# Mutating a nanobody against CbiG protein/precorrin-3B C17-methyltransferase

The target is CbiG protein/precorrin-3B C17-methyltransferase from Gammaproteobacteria, possibly a single domain of it: MEKVFVGVGCTPGLHPDVMMTAVLRALRKVGLAPDAVGGLATIAQRRDEPAIVLTARHHGWDIQAFSAEALSRVPVPNPSERVRQVMGTPAVAEAAALLAAGTRDPKHLLLEKRVHRDGERKAATVSIARCPAVPIR

The starting binder is a nanobody (VHH): EVQLVESGGGVVQPGRSLRLSCAASGFTFSDVIMSWVRQAPGKGLEWIGDIFKGGEAYYNPSLKSLVTISRDDSTNTLYLQMNSLRAEDTAIYYCAKLGSSNRNSYDLWGKGTLVTVSS

Here is the predicted structure of the unmutated complex.
């Protein structure tokens, strides 16, 4: 079974339950269960956030963390200048999902960036990418 | 030498409290995420909780009201406080260090300390 990769970003201090809910809703949106996920991906500055760490541990997923420089070179449909100013890249969730899936081509996004807010000025962002097709020879 | 050593286990009556300790050496304790995990006889591993840098702890929901995890970075010691112990809390209790490069795995385990809850 081909795996998909879930890219995430979050406001510092986001409660883990908010991220866990956001990820499950994103998977449901594209008709996938957690066992279809090959891993969680994010930006290096957020790799130790409890929301991200506990979500990955809950599902048994590996975490890949990418530098802002690597993420900034991935074209994405939903860039943000505010995120660029704060994080050094205009995109985190979409770019991380694509890189973890082994591509830089946004046509492999199954789910573009979805924002899930907690009502306390904090948010989770989630995106899902599939791996590029491998020719069968 | 890199190691984790648990202590404080023993036989305790139901309804009592017990505090376990985990002494860490050979790495920068303040930089790591630490965990408590237990294994009851004949059962698999059960996650108790994690404690992050700065001391914020997160727990298995089924155990949240019964346990408290704390850390003392000045003495490189991790603690597990358990209250209102029941026979089902009989287990080997391990401390573990979460992996620095892959946060999904533990890269260091203690040998465990046995807690027996028995009337």

Residues are numbered sequentially along each chain, without an antibody numbering scheme. Each mutation's effect on binding is assessed computationally, and the structures too are predicted rather than measured.

The site combines a helical surface, carrying target P50, V53, L54 and R57, with a loop and strand running from G60 to Q64. Target P16, R47 and D48 flank it. Nanobody I33, W47, F52 and Y58 cover the nonpolar part, while D50 forms a salt bridge with target R57. CDR3 also meets R57 and reaches target R47, D48 and the stretch around D62.

## Round 1: Y58F/S101K/N102I

The calculation strongly disfavors Y58F/S101K/N102I relative to the start. Originally, Y58 in CDR2 lies against target P16, P50 and L54, while in CDR3 the S101 backbone hydrogen-bonds to target R47 and N102 to D62. An isoleucine side chain cannot hydrogen-bond, which may matter, but the variant has no reliable pose in which to check.

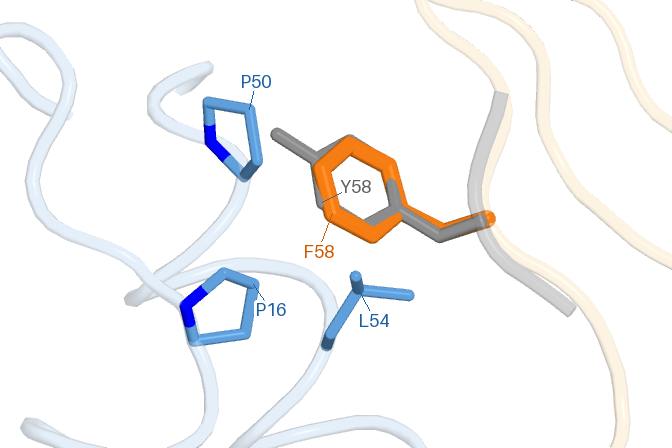
Y58F beside target P16, P50 and L54, with the old side chain gray, the new one orange and target residues blue. Here and below, any dashes link polar atoms that lie close in one sampled model; the discussion ignores those that don't recur across predictions.

## Round 2: S35T/D50E

S35T/D50E is expected to reduce affinity. S35 in CDR1 only grazes target R57, whereas D50 in CDR2 pairs with its charge. Glutamate keeps that charge complementarity but adds a methylene, so it may overshoot. This is inference, since the variant cannot be placed with confidence.

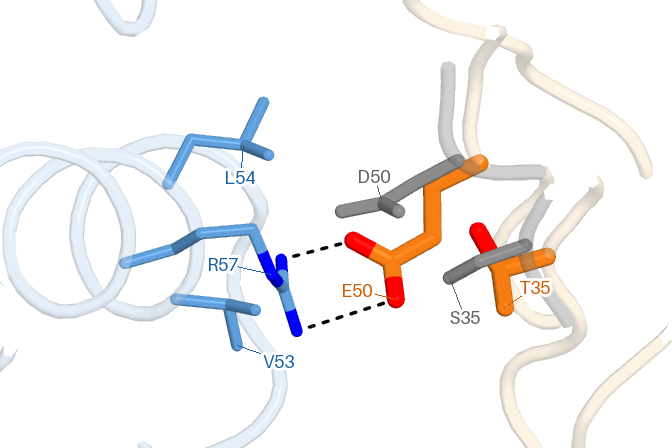
D50E and S35T with target V53, L54 and R57.

## Round 3: N102K/Y106W

Predicted binding is essentially unchanged by N102K/Y106W, so the start remains the running best. K102 gives up the hydrogen bond to target D62 and merely brushes D62, I63 and Q64. W106 still rests on target R57, without the tyrosine's hydrogen bond. Binder L98 also loses its packing against R57, and N104 against G60. Apparently these contacts are either dispensable or compensated.

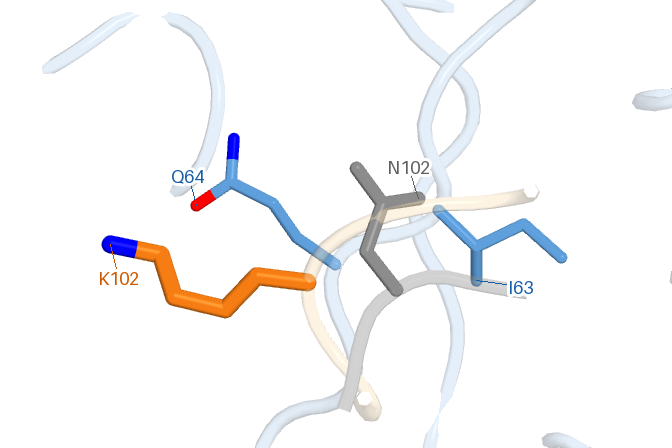
N102K near target I63 and Q64, with the old binder superposed on the new pose.

## Round 4: G54A/S105G

The calculation is indifferent to G54A/S105G, and the pair is not kept. Neither position, in CDR2 and CDR3 respectively, holds a steady target contact before or after. Yet the hydrogen bonds from S100 to target R47 and from N102 to target D62 disappear, along with R103's packing against V53, perhaps because CDR3 shifts.

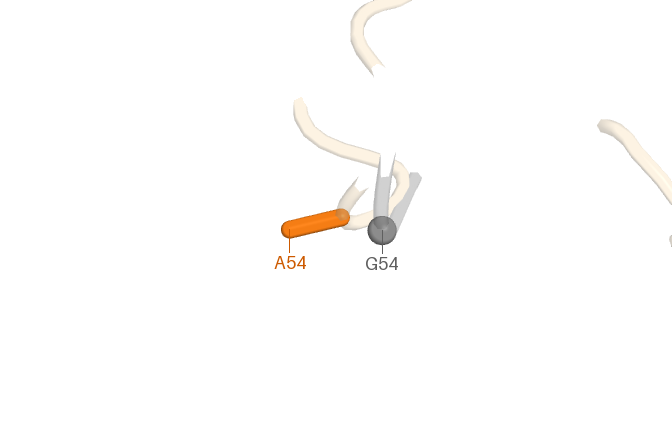
G54A, with no target residue near enough to draw.

## Round 5: F52I/Y58M/S100Y

A large loss of affinity is expected from F52I/Y58M/S100Y. In the running best, F52 covers target P50, V53 and L54 alongside Y58, and the S100 backbone bonds to target R47. No credible pose emerges. Removing both CDR2 rings plausibly strips a broad cover from the helix, although the bulky Y100 could also contribute.

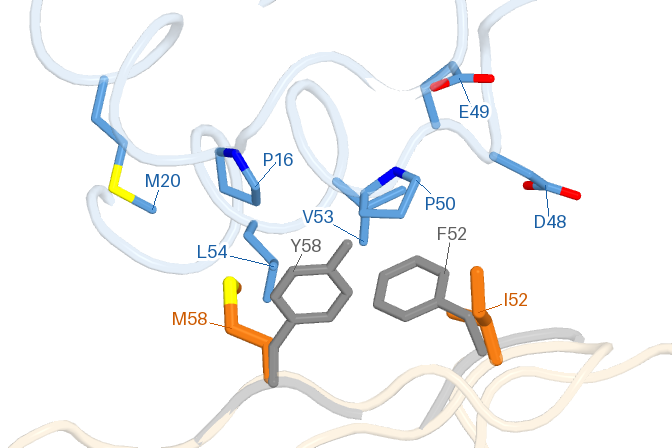
Y58M and F52I overlaid on the earlier pose, with target P16, M20, D48, E49, P50, V53 and L54.

## Round 6: L98Q/N102Y

L98Q/N102Y is disfavored by the calculation. L98, early in CDR3, leans on target R57, and glutamine makes that position polar. Tyrosine puts a large ring where N102 bonds to target D62. Either could be costly, and the modelled complex is too uncertain to distinguish them.

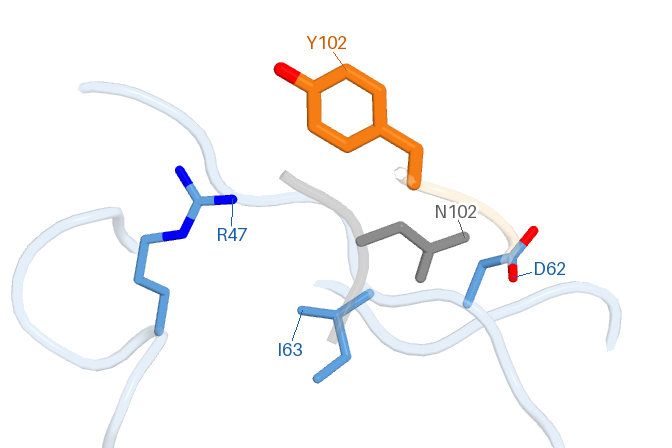
N102Y overlaid on the earlier pose, with target R47, D62 and I63.

## Round 7: L98W/S101K/N102Y

Affinity is expected to fall with L98W/S101K/N102Y. All three CDR3 side chains grow, at positions that contact target R57, R47 and D62 respectively. Crowding is conceivable, but there are no dependable new contacts to support it.

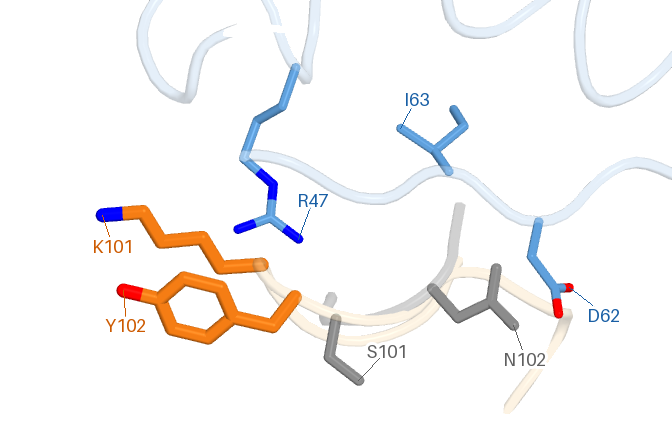
N102Y and S101K overlaid on the earlier pose, with target R47, D62 and I63.

## Round 8: G54A/L98G/N102Y

The calculation disfavors G54A/L98G/N102Y. Glycine removes the side chain that meets target R57, and the binding geometry is again unresolved. Polar, large and minimal replacements for L98 have now fared alike, but each came with N102Y, so the tyrosine could be the shared liability.

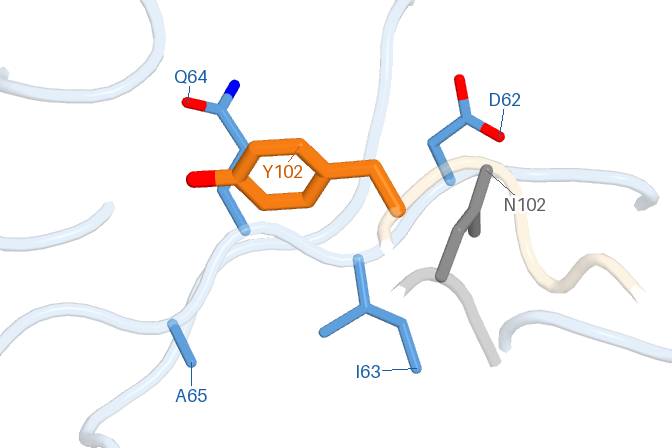
N102Y with target D62, I63, Q64 and A65.

## Round 9: F52W/N104W

F52W/N104W is expected to reduce affinity sharply. N104 fits against target G60 and W61, hydrogen-bonding to the G60 backbone and to D62, while F52 sits on the helix. An indole may be too large for either place, though the variant yields no trustworthy pose.

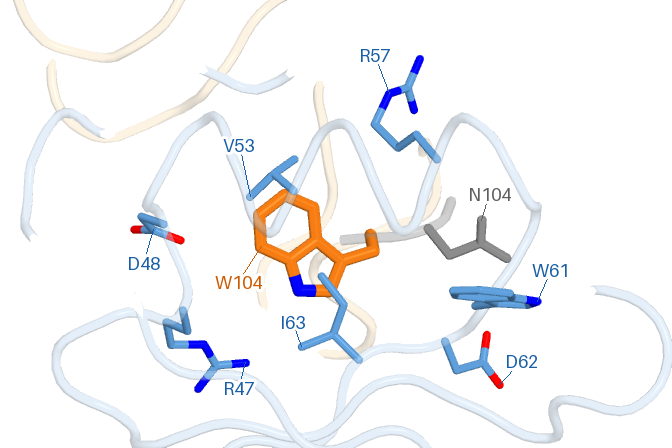
N104W overlaid on the earlier pose, with target R47, D48, V53, R57, W61, D62 and I63.

## Round 10: I33L/K53V/R103Y

I33L/K53V/R103Y comes out disfavored in the calculation. Binder I33 touches target V53, and binder K53 lies just within reach of D48. R103 forms a salt bridge with that same aspartate and runs along target V53 and I63. The new contacts are uncertain, but losing positive charge near D48 is a reasonable suspect.

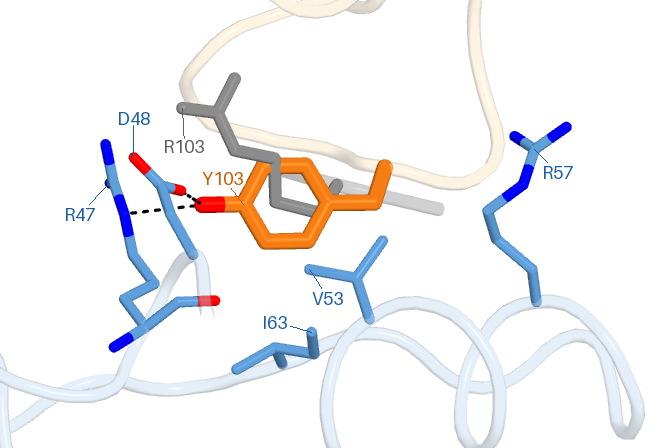
R103Y with target R47, D48, V53, R57 and I63.

## Round 11: F52L/S101V/R103K

F52L/S101V/R103K is heavily disfavored by the calculation, leaving the start as the running best. Leucine removes the ring over target P50, V53 and L54, valine adds branching where the backbone meets R47, and lysine retains charge near D48 without the guanidinium. No pose is convincing. Every variant that replaces F52 has dropped steeply, which suggests that phenylalanine matters, although it is never changed alone.

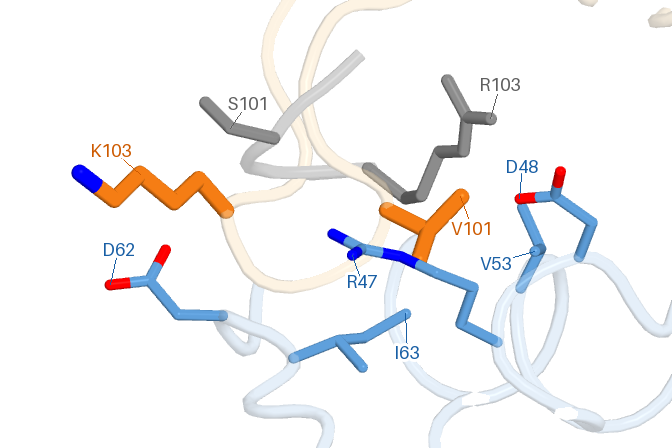
R103K and S101V overlaid on the earlier pose, with target R47, D48, V53, D62 and I63.

## Round 12: N102K/N104V/Y106W

N102K/N104V/Y106W is expected to enhance affinity and becomes the running best. V104 leaves the asparagine's contacts with target G60, W61 and D62, packs against R47 and I63, and makes a main-chain hydrogen bond with I63. K102 pairs its backbone with that of target A65 and touches F66, while W106 stays on R57.

Elsewhere, binder I33 gains target D48, W47 gains R57, and the backbone bond to target R47 passes from S100 to G99. Binder F52 loses L54, and L98 loses R57.

This variant differs from round 3 only by N104V, so valine makes the difference in this background. Being small, nonpolar and β-branched, it probably helps CDR3 lie along the target strand and pair with its backbone.

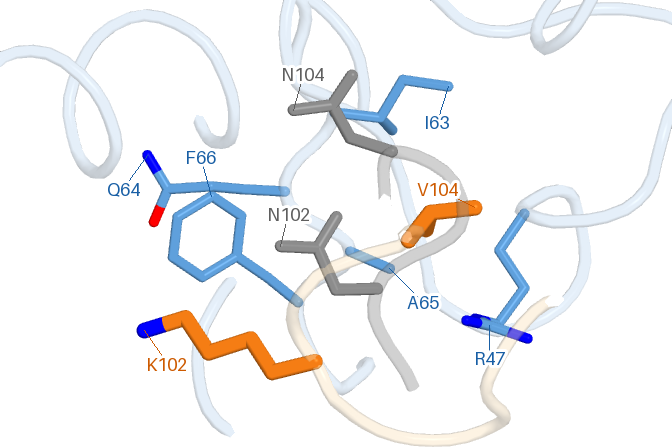
N104V and N102K with target R47, I63, Q64, A65 and F66, the old binder superposed on the new pose.

## Round 13: K53R/Y58F

The calculation favors K53R/Y58F, and both mutations carry forward. By now K53 has a salt bridge with target D48, yet its replacement makes no steady contact. F58 covers target P16, P50 and L54 just as tyrosine does, so the local contacts do not explain the gain.

Farther away, F52 regains target L54 as W47 loses it, and G99 releases target R47. K102 settles against target D62 and moves its backbone pairing from A65 to I63. The benefit may lie in this adjusted fit.

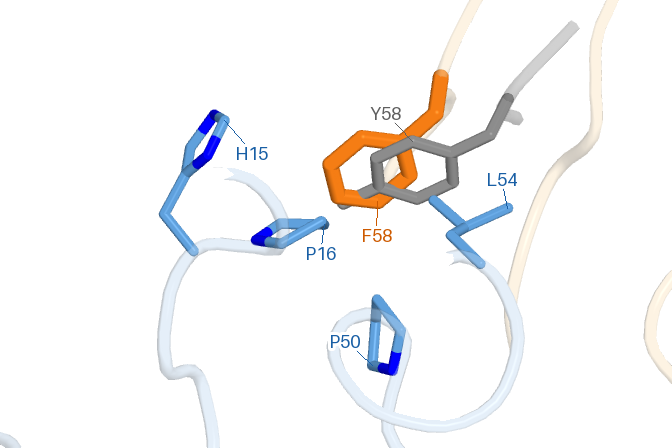
Y58F with target H15, P16, P50 and L54.

## Round 14: F58Y/K102N/V104N

F58Y/K102N/V104N, which restores three starting residues, is expected to reduce affinity greatly, so the round 13 design stays. Y58 keeps the same partners, and W47 recovers target L54. N102 retains contact with target Q64 but loses D62 and the backbone bond to I63. N104 lies against target A56, D62 and I63, whereas valine meets R57 and I63. The likeliest cost is in CDR3, where strand pairing is lost and an amide replaces a nonpolar group.

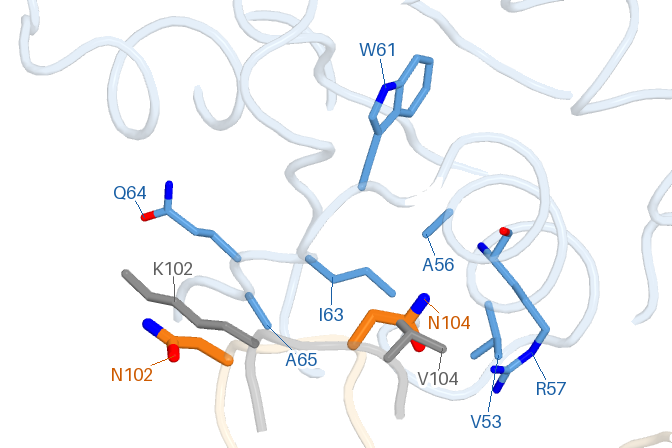
V104N and K102N with target V53, A56, R57, W61, I63, Q64 and A65.

## Round 15: G54A/F58Y/S101K

G54A/F58Y/S101K is favored by the calculation and takes over as the running best. Y58 adds target H15 to its contacts with P16, P50 and L54. A54 has no steady partner, and K101 preserves the backbone bond to target R47, which needs no particular side chain. The H15 contact may help, but credit cannot be divided among the three. Finding F58Y here also supports blaming CDR3 for round 14.

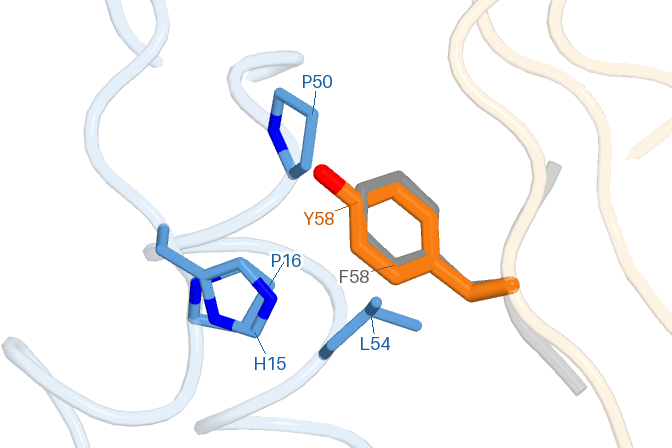
F58Y with target H15, P16, P50 and L54.

## The design with K53R/G54A/S101K/N102K/N104V/Y106W

The best design overall comes from round 15: EVQLVESGGGVVQPGRSLRLSCAASGFTFSDVIMSWVRQAPGKGLEWIGDIFRAGEAYYNPSLKSLVTISRDDSTNTLYLQMNSLRAEDTAIYYCAKLGSKKRVSWDLWGKGTLVTVSS

It is predicted to bind far better than the start, with moderate confidence in the modelled interface. In this model, binder R53 does form a salt bridge with target D48, and R103 pairs with D62.

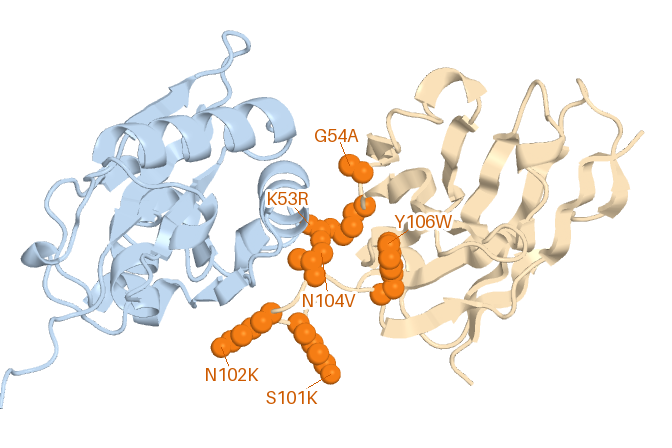
The whole final complex, with the target pale blue, the binder pale orange and side chains that differ from the start as orange spheres.

## What this target wants

The predictions favor aromatic cover over target P50, V53 and L54, supplied by phenylalanine at binder position 52 and tyrosine or phenylalanine at 58. Along the target strand they favor a compact nonpolar residue at 104, valine, together with K102, whose backbone pairs with I63. Complementary charges surround these contacts: binder D50 against target R57, R53 against D48 and R103 against D62. Position 101 meets target R47 through its backbone and accepts serine or lysine.

The calculations argue against replacing F52 or R103, lengthening D50, putting tryptophan at 104, returning 102 and 104 to asparagine, or combining an L98 substitution with N102Y. These warnings all come from combined mutations, so they are less certain for any single residue. The clearest individual preference is for valine at 104, with K102 and W106 in place.